# Changing a minibinder against a PilT domain protein, step by step

The target is a PilT domain protein from Nitrospirota.

Target sequence, possibly one domain of the protein: MLFVFVDTSALVAFFDKSDNHHLEAIAKMKVIKQQKIKLLMSDYIFDETVTMVLAKVGHKIAVEVGESILNQHIIKIVSLSDAIKRRAWEYFKRHNDKIYSFTDCTSFVLMEEKGISYYFSFDDDFKRAGFIDIYRRYL

Starting binder: VRRLIERLRRRLRAQGGSGQELVAIAEGLVDVDDEEMSRGVDELMDRLAENDDIDPSIKVLVFQLALAVA

Co-folded model of the target and the binder:
């Protein structure tokens, strides 16, 4: 089963018409659906996504997005283990010349741990970290 | 999937306006095979991209539907 890591930027772009990546997010979601690709995120990404939708769109929609992720088995949410968090902290410390957030580092370490190479994100840091945009796989 | 389509139809009718344009698409998804369902969901997503005034809650329903069909 192929998992693709999805982050906050992709989800916010889907729901926010004013986002510069809105049309691209819709196009990628169609590919994901057509190819029967399963999505995965961490609990840190879930937190960030709901918080960002609250700020950009509103509380009602943030609740609906959160409920859809939690209750529908549509996107697999992985709780970050203490081991992954420690490895992410070491990763963060080693890359002092990059602009990675700590959340990004947890995502990269989780992807490595799970053997996930592909992402659905508009954050350039995934490419910088050596991961592959899902579009490269299917287009 | 059936419950999501019923909720979608209801929300589109309630919104009116641009939502009305999508009602026929959503109504056409009752009792269809997987291939026709997939095409209809693609059309719904395309219409969301084209319409500025669709309620975000409808976007969430279409998102849920797209993943449920995957």
């Amino acid at each position: 089963m192929l998992f693709v890591f999805v982050d906050t930027s992709a989800l916010v772009a889907f729901f926010d018409k004013s986002d510069n990546h809105h049309l691209e997010a819709i196009a990628k979601m169609k590919v994901i659906k057509q190819q029967k690709i399963k999505l995965l995120m961490s609990d840190y990404i879930f937190d960030e996504t709901v918080t960002m939708v609250l700020a950009k769109v509103g509380h009602k929609i943030a609740v609906e997005v959160g409920e859809s992720i939690l209750n529908q088995h549509i996107i697999k949410i992985v709780s970050l283990s203490d081991a992954i968090k420690r490895r992410a902290w070491e990763y963060f410390k080693r890359h002092n010349d990059k602009i990675y957030s700590f959340t990004d580092c947890t995502s990269f370490v989780l992807m490595e741990e799970k053997g996930i190479s592909y992402y659905f994100s508009f954050d350039d840091d995934f490419k910088r970290a050596g991961f592959i945009d899902i579009y490269r796989r299917y287009l | 999937v059936r419950r999501l389509i019923e909720r979608l139809r209801r929300r589109l009718r309630a919104q009116g306006g641009s939502g009305q344009e999508l009602v026929a698409i959503a109504e056409g998804l009752v009792d269809v095979d997987d291939e026709e369902m997939s095409r209809g969901v693609d059309e719904l997503m395309d219409r969301l991209a084209e319409n500025d005034d669709i309620d975000p809650s409808i976007k969430v329903l279409v998102f849920q539907l797209a993943l449920a069909v995957a």

All structures and outcomes here are computed rather than measured, with each effect judged by comparing predicted interfaces.

## Step 1: F63K and L67K

Q: What happens when two hydrophobic residues on binder helix 4 become lysines? F63 rests against target L11, F14, F15 and M29, and L67 against target M29, I74 and I75.

A: The pair is disfavored by the calculation, so the starting design remains the current lead. The variant has no reliable docking position, probably because burying charges among nonpolar side chains is costly.

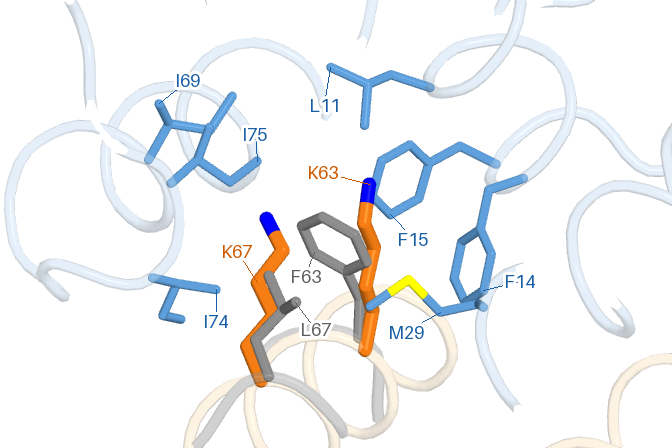
F63K and L67K laid onto the earlier pose, with old side chains gray, new ones orange, and target residues including F14, F15, M29 and I74 blue. Each close-up shows one of several predicted models, with close polar atoms joined by dashes; a bond that most other predictions lack is treated as absent in the text.

## Step 2: L67D

Q: How does aspartate fare in place of binder L67, next to target M29, I74 and I75?

A: It is disfavored, and the binder can no longer be placed with confidence. Aspartate is short and charged, so it likely gives up leucine's hydrophobic packing while paying to shed its water.

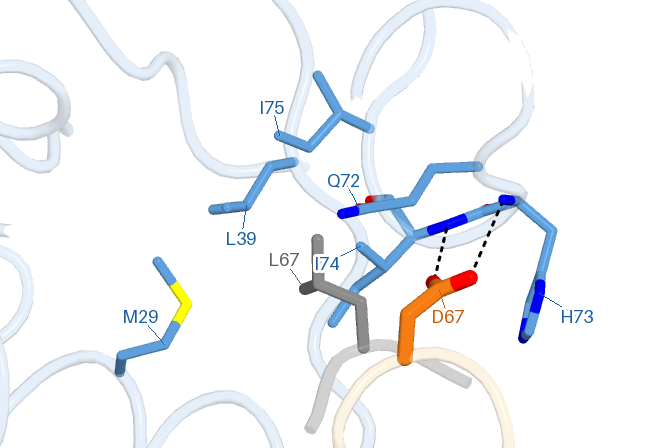
L67D beside target M29, L39, I74 and I75.

## Step 3: L67F

Q: What if the same leucine, touching target M29, I74 and I75, becomes phenylalanine?

A: The calculation has no real preference, and leucine stays. The ring meets target M29, L39 and I74. Elsewhere, binder F63 reaches target I74, binder Q64 hydrogen-bonds to target S68, and binder A66 touches target K33. A larger nonpolar group appears to fit, though the added contacts bring no clear gain.

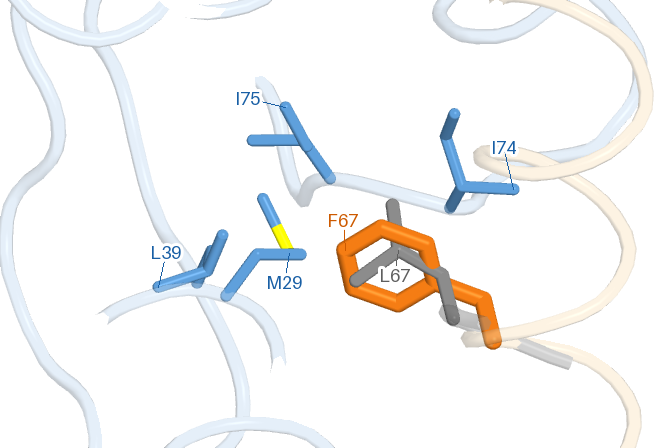
L67F among target M29, L39, I74 and I75.

## Step 4: S38G and A66P

Q: Binder S38, on helix 3, hydrogen-bonds to target K33, while binder A66, on helix 4, only grazes target M29 and K33. What do glycine and proline do here?

A: The calculation disfavors them and finds no dependable pose. Glycine removes the serine hydroxyl and loosens the backbone, while proline interrupts a helix's hydrogen bonding. Either could unsettle the helices facing target K33.

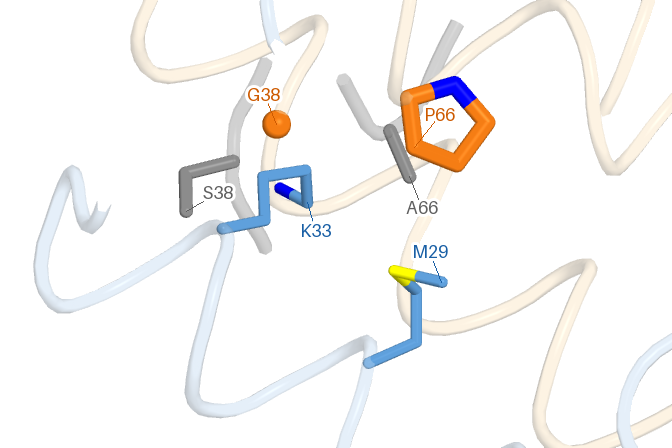
S38G and A66P with target M29 and K33.

## Step 5: D46N and A70L

Q: Binder D46, on helix 3, forms a salt bridge with target K30, and the binder's last residue, A70, touches target K33. What comes of neutralizing one and enlarging the other?

A: This combination is disfavored, and the docking becomes uncertain. Losing the charge that pairs with target K30 is a plausible cause, but the leucine's effect cannot be separated from it.

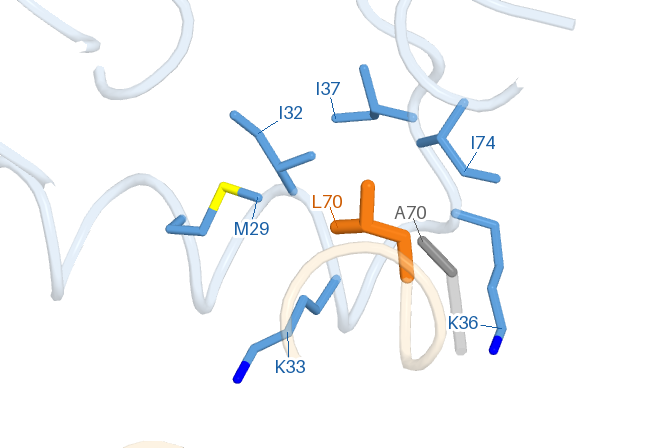
A70L near target I32, K33, K36 and I74.

## Step 6: V60K and L67M

Q: On binder helix 4, V60 lies against target F15, E64 and V65, and L67 against target M29, I74 and I75. How do lysine and methionine compare?

A: They are disfavored by the calculation, with no trustworthy arrangement of the complex. Lysine might pair with target E64, but it would also bring charge to a largely nonpolar spot. That makes it the likelier culprit, although methionine may contribute.

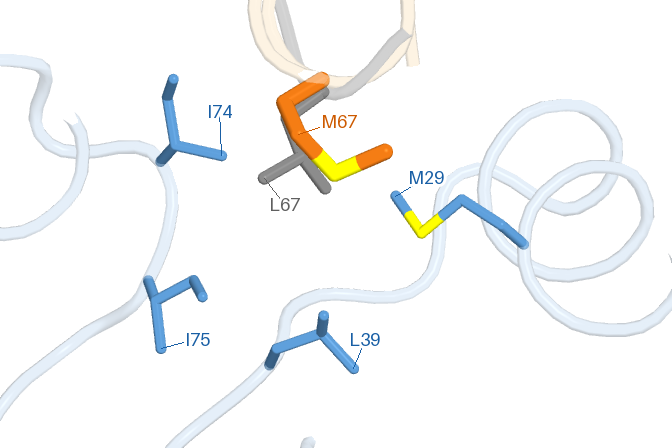
L67M laid onto the earlier pose, beside target M29, L39, I74 and I75.

## Step 7: A49S and F63R

Q: Binder A49, on helix 3, has a backbone hydrogen bond to target K17, and binder F63 sits among target L11, F14, F15 and M29. What if they become serine and arginine?

A: The variant is disfavored, and its position on the target is unresolved. Serine can in principle keep a backbone bond, so suspicion falls on arginine, whose charged tip seems ill suited to this hydrophobic pocket.

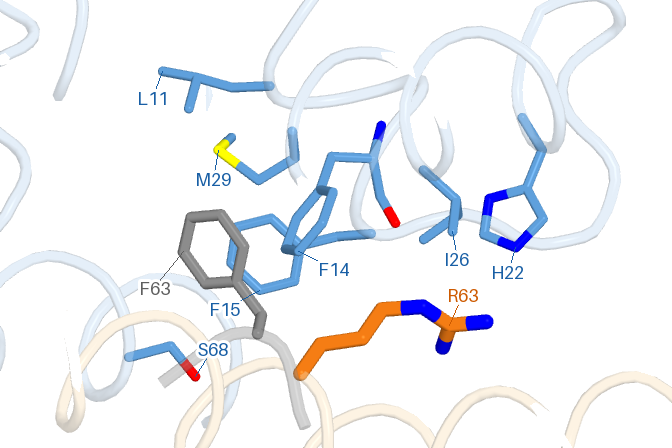
F63R with target L11, F14, F15 and M29.

## Step 8: D42T and Q64G

Q: Binder D42, on helix 3, touches target K30 and makes a salt bridge with target K33, while binder Q64, on helix 4, leans on target S68. What do threonine and glycine bring?

A: The calculation disfavors the pair, and no convincing pose emerges. The lost salt bridge could be responsible, as could a flexible glycine in the middle of a contact helix.

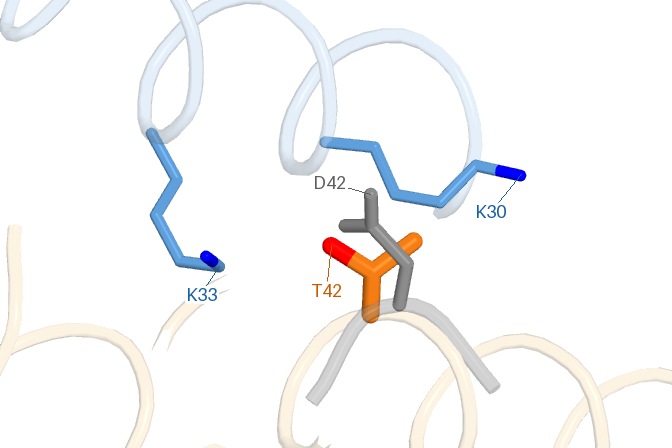
D42T next to target K30 and K33.

## Step 9: L67Y

Q: How does tyrosine do in place of binder L67, against target M29, I74 and I75?

A: Tyrosine is disfavored, leaving the starting design as the current lead. The binder has no reliable placement. Since phenylalanine is tolerated, the extra hydroxyl is the likely problem, perhaps because it lacks room or a hydrogen-bond partner.

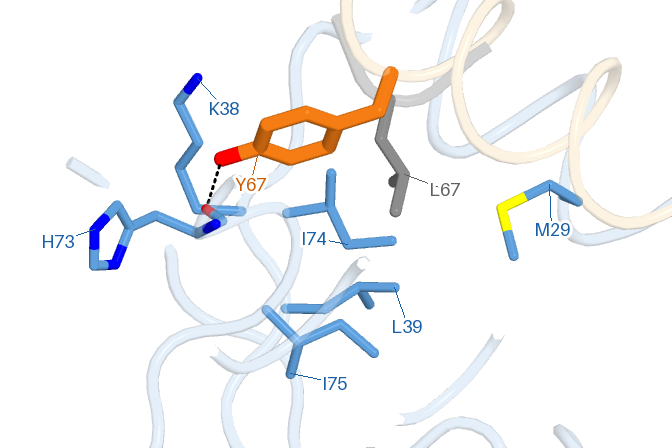
L67Y beside target M29, L39, I74 and I75.

## Step 10: A66V

Q: Binder A66 makes only glancing contact with target M29 and K33. What does valine, with two extra methyl groups, do at this helix 4 position?

A: It is strongly favored by the calculation, and the variant becomes the current lead. V66 presses against target K33, plausibly filling space beside the lysine's hydrocarbon stem.

The surrounding interface shifts too. Binder M45 trades target M29 for I26, binder F63 and Q64 respectively touch and hydrogen-bond to target S68, and binder L67 leaves target I74. Binder R11 also no longer sits near the like charge of target K60. The benefit may come partly from this wider reseating.

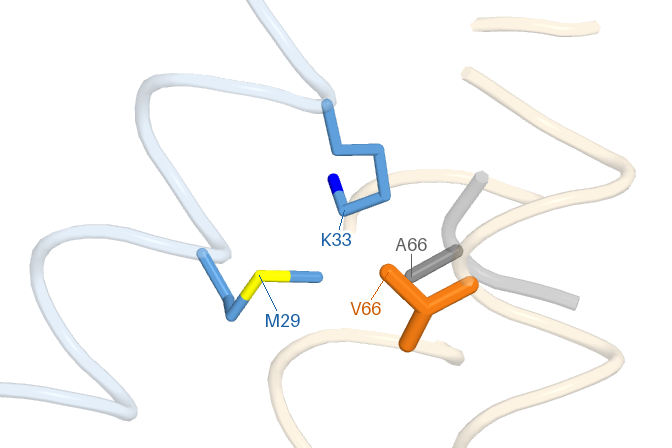
A66V with target M29 and K33.

## Step 11: V69T and A70Q

Q: What happens when the binder's tail turns polar? In the current lead, V69 touches target K33 and has a backbone hydrogen bond to target K36, while A70 contacts target K33 and I74.

A: The changes are disfavored. T69 only brushes target K33, although Q70 lies along target K33, K36 and I74 and makes backbone-mediated hydrogen bonds with target I32, K36 and I37. Farther away, binder A49 and D52 lose their polar links to target K17. These losses may outweigh the new bonds.

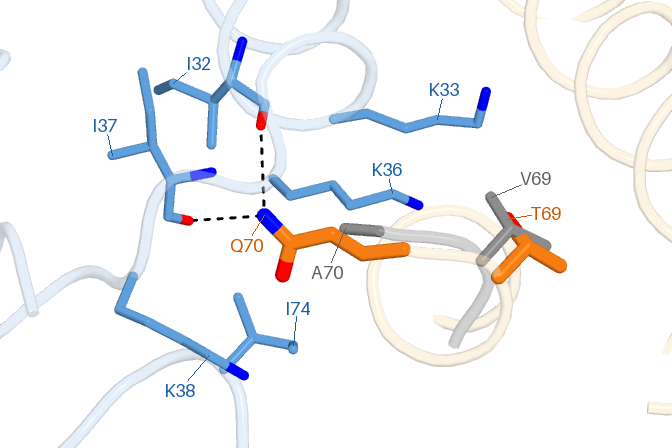
V69T and A70Q near target I32, K33, K36, I37 and I74.

## Step 12: I54L and K59R

Q: Binder I54 is a loop residue with no lasting target contact, and binder K59, on helix 4, skims target F15 and K17. What do two conservative changes do?

A: The result is about even, and neither is kept. L54 still has no steady partner, while R59 rests on target K17 and hydrogen-bonds to target H22. Binder V60 gains contact with target F15, but binder A49 loses its bond to target K17, so the effects may cancel.

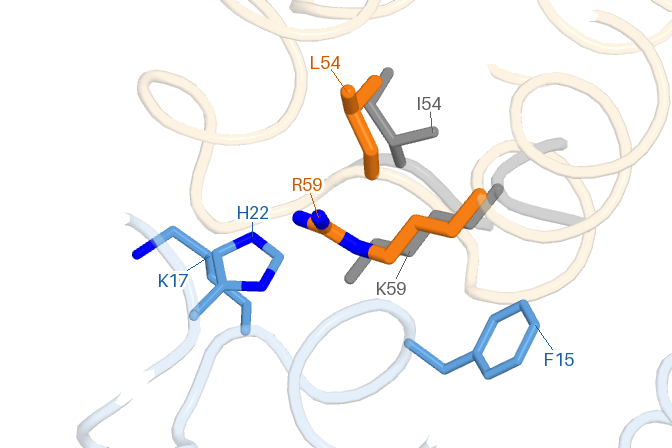
K59R and I54L with target F15, K17 and H22.

## Step 13: K59R, L67D and A70M

Q: In the current lead, K59 skims target F15 and K17, L67 touches target Q72 and I75, and A70 meets target K33 and I74. How do arginine, aspartate and methionine fare together?

A: The calculation disfavors the trio. R59 engages target K17 and H22, D67 hydrogen-bonds to the backbone of target H73 and I74, and M70 spreads over target I32, K33, K36 and I74. However, binder F63 loses target L11, and binder Q64 loses its packing against target S68. Given step 2, aspartate is the likeliest liability.

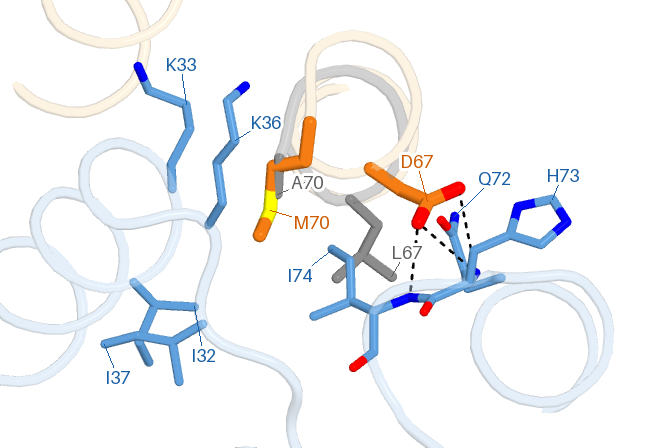
L67D and A70M among target I32, K33, K36, Q72, H73 and I74.

## Step 14: M45V and S57R

Q: Binder M45 reaches from helix 3 to target F14, I26 and K30, while binder S57, on helix 4, lightly touches target I61 and E64. What if they become valine and arginine?

A: This variant is strongly disfavored and has no credible docked position. Short, branched valine probably cannot match methionine's reach, and a bulky arginine might crowd the edge of the interface. The two effects are not separated here.

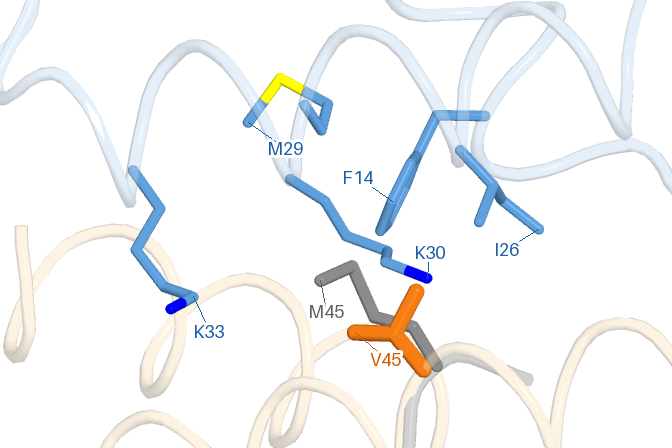
M45V facing target F14, I26, M29 and K30.

## Step 15: K59R and A70M

Q: What if L67 stays while binder K59, close to target F15 and K17, and binder A70, against target K33 and I74, change as in step 13?

A: The pair is favored by the calculation and joins A66V in the current lead. R59 lies against target K17. M70 covers target I32, K33, K36 and I74, with a backbone hydrogen bond to K36. Binder V60 and V66 also pick up target F15 and M29, respectively.

Methionine's broad contact is a plausible source of the gain, though neither change is tested alone. The comparison with step 13 does isolate L67D as harmful in the prediction.

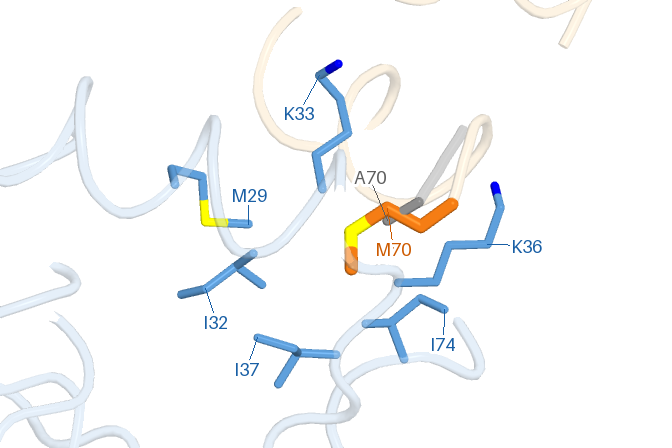
A70M beside target I32, K33, K36 and I74.

## Step 16: M45L and D53R

Q: Binder M45 contacts target F14, I26 and K30, and the binder's loop residue D53 has no steady partner on the target. How do leucine and arginine compare?

A: They are neither favored nor disfavored, so the current lead stands. L45 keeps methionine's partners, suggesting it is an adequate substitute, and R53 finds none. Binder D42 and R59 gain hydrogen bonds to target Q34 and H22, respectively, perhaps offset by the loss of binder D52's salt bridge to target K17.

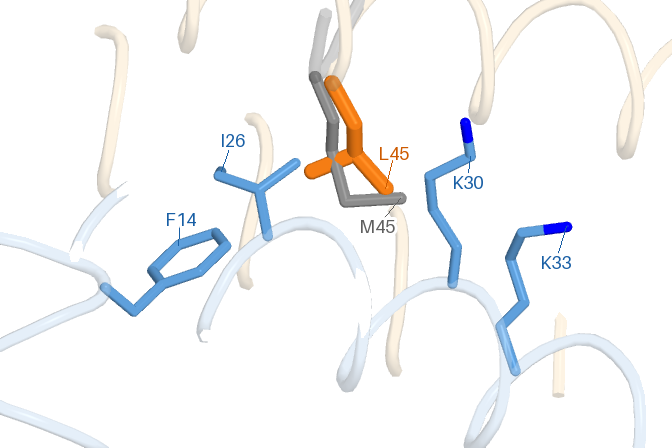
M45L with target F14, I26, K30 and K33.

## Step 17: Q15E, M45L and S57T

Q: Binder Q15, on helix 1, has no consistent target contact, M45 touches target F14, I26 and K30, and S57 now hydrogen-bonds to target E64. What comes of changing all three?

A: The calculation favors the set, and all three enter the current lead. E15 makes no steady contact, L45 retains the same neighbors, and T57 only grazes target K60, I61 and E64. Binder D42 bonds to target Q34 and binder A49 touches target I26, but both also do so in step 16. The contacts do not readily explain this gain.

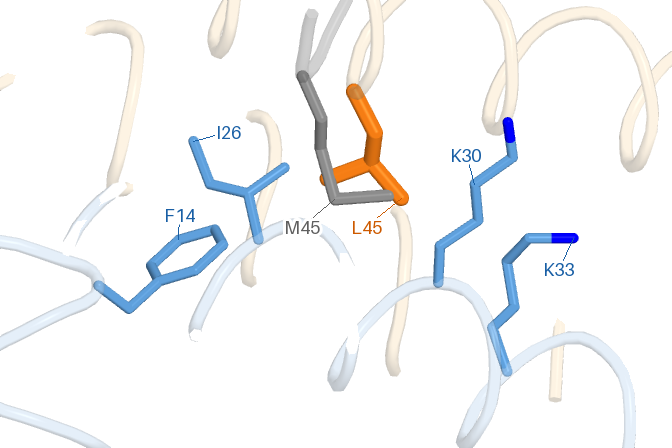
M45L against target F14, I26, K30 and K33.

## Step 18: T57D and R59M

Q: Binder T57 sits loosely by target K60, I61 and E64, while binder R59 touches target K17 and H22 and hydrogen-bonds to the latter. What do aspartate and methionine do?

A: Together they are favored, and both pass into the current lead. D57 has only slight contact with target I61 and E64, whereas M59 nestles against target F14, H22 and I26. Binder L48 gains target I26 as binder L45 lets go of target F14.

Methionine may suit this partly aromatic surface better than arginine does. The more negative binder may also complement the nearby target lysines, so neither change earns sole credit.

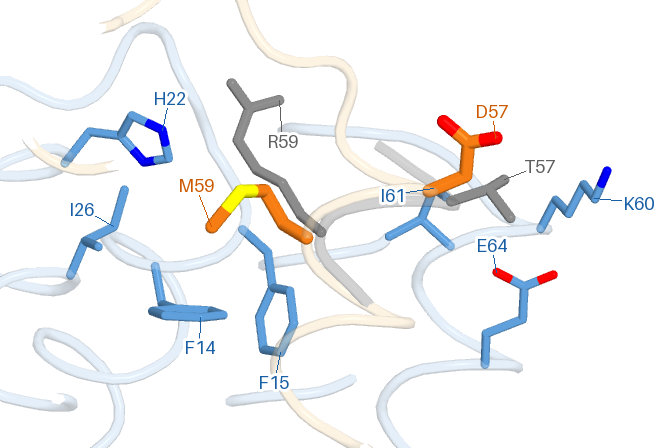
R59M and T57D with target F14, H22, I26, I61 and E64.

## Step 19: D42H and L67S

Q: Binder D42 touches target K30 and Q34, with a salt bridge to target K33 and a hydrogen bond to Q34. Binder L67 lies on target Q72, I74 and I75. How do histidine and serine fare?

A: They are disfavored by the calculation and are not kept. H42 still touches target K30 and Q34 but lacks both polar links. S67 contacts target I74 and has a backbone hydrogen bond to target H73. Binder F63 shifts from target L11 toward Q72 and I74, and binder L45 loses target I26. Weaker charge pairing and reduced hydrophobic coverage could both contribute.

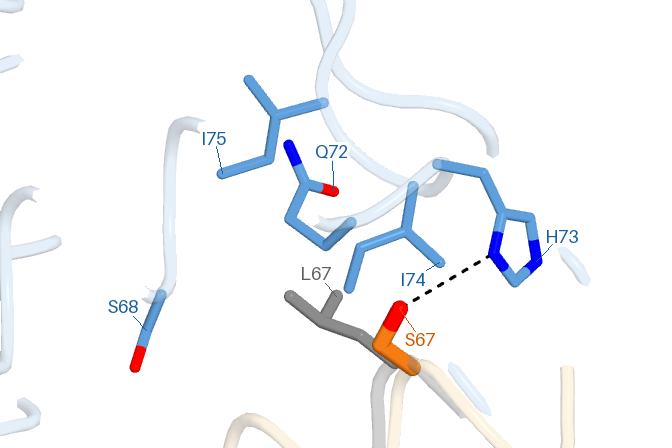
L67S near target Q72, H73, I74 and I75.

## The final design and what this target wants

The best design comes from step 18 and is strongly favored over the start by the calculation. Its net changes are Q15E, M45L, S57D, K59M, A66V and A70M.

Final binder: VRRLIERLRRRLRAEGGSGQELVAIAEGLVDVDDEEMSRGVDELLDRLAENDDIDPDIMVLVFQLVLAVM

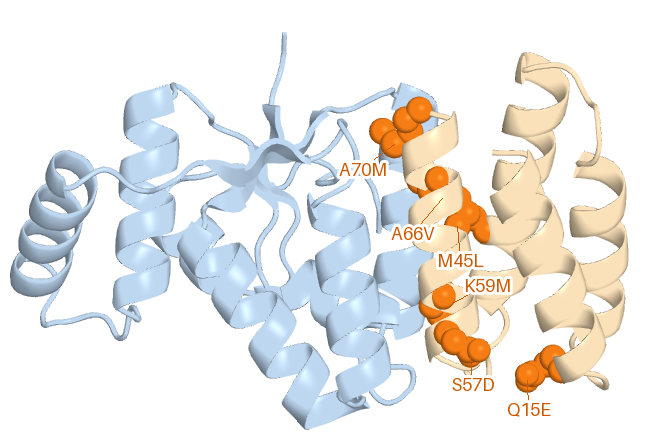
The whole final complex, with the target pale blue, the binder pale orange and side chains that differ from the start as orange spheres.

The predictions favor a hydrophobic face on binder helix 4. At its center, aromatic F63 sits among target L11, F14, F15, M29, I69 and I75, flanked by binder M59, V60 and L67. Position 67 does best with leucine or phenylalanine. Valine at 66, against target M29 and K33, gives the one large gain traceable to a single change. Methionines at 59 and 70 add broad contact, though each arrives with another change.

On helix 3, the favored designs keep methionine or leucine at 45, against target I26 and K30. They also keep acidic side chains opposite target lysines: binder D42 pairs with target K33 and binder D46 with target K30. In the final model, the binder's loop residues D53 and D55 likewise pair with target K17.

The predictions argue most directly against aspartate or tyrosine at binder position 67. With less certainty, because these changes come in combinations, they also argue against positive charge at 60 or 63, lysine or serine at 67, valine at 45, a polar tail at 69 and 70, removing the acids at 42 and 46, and introducing glycine or proline into the contact helices.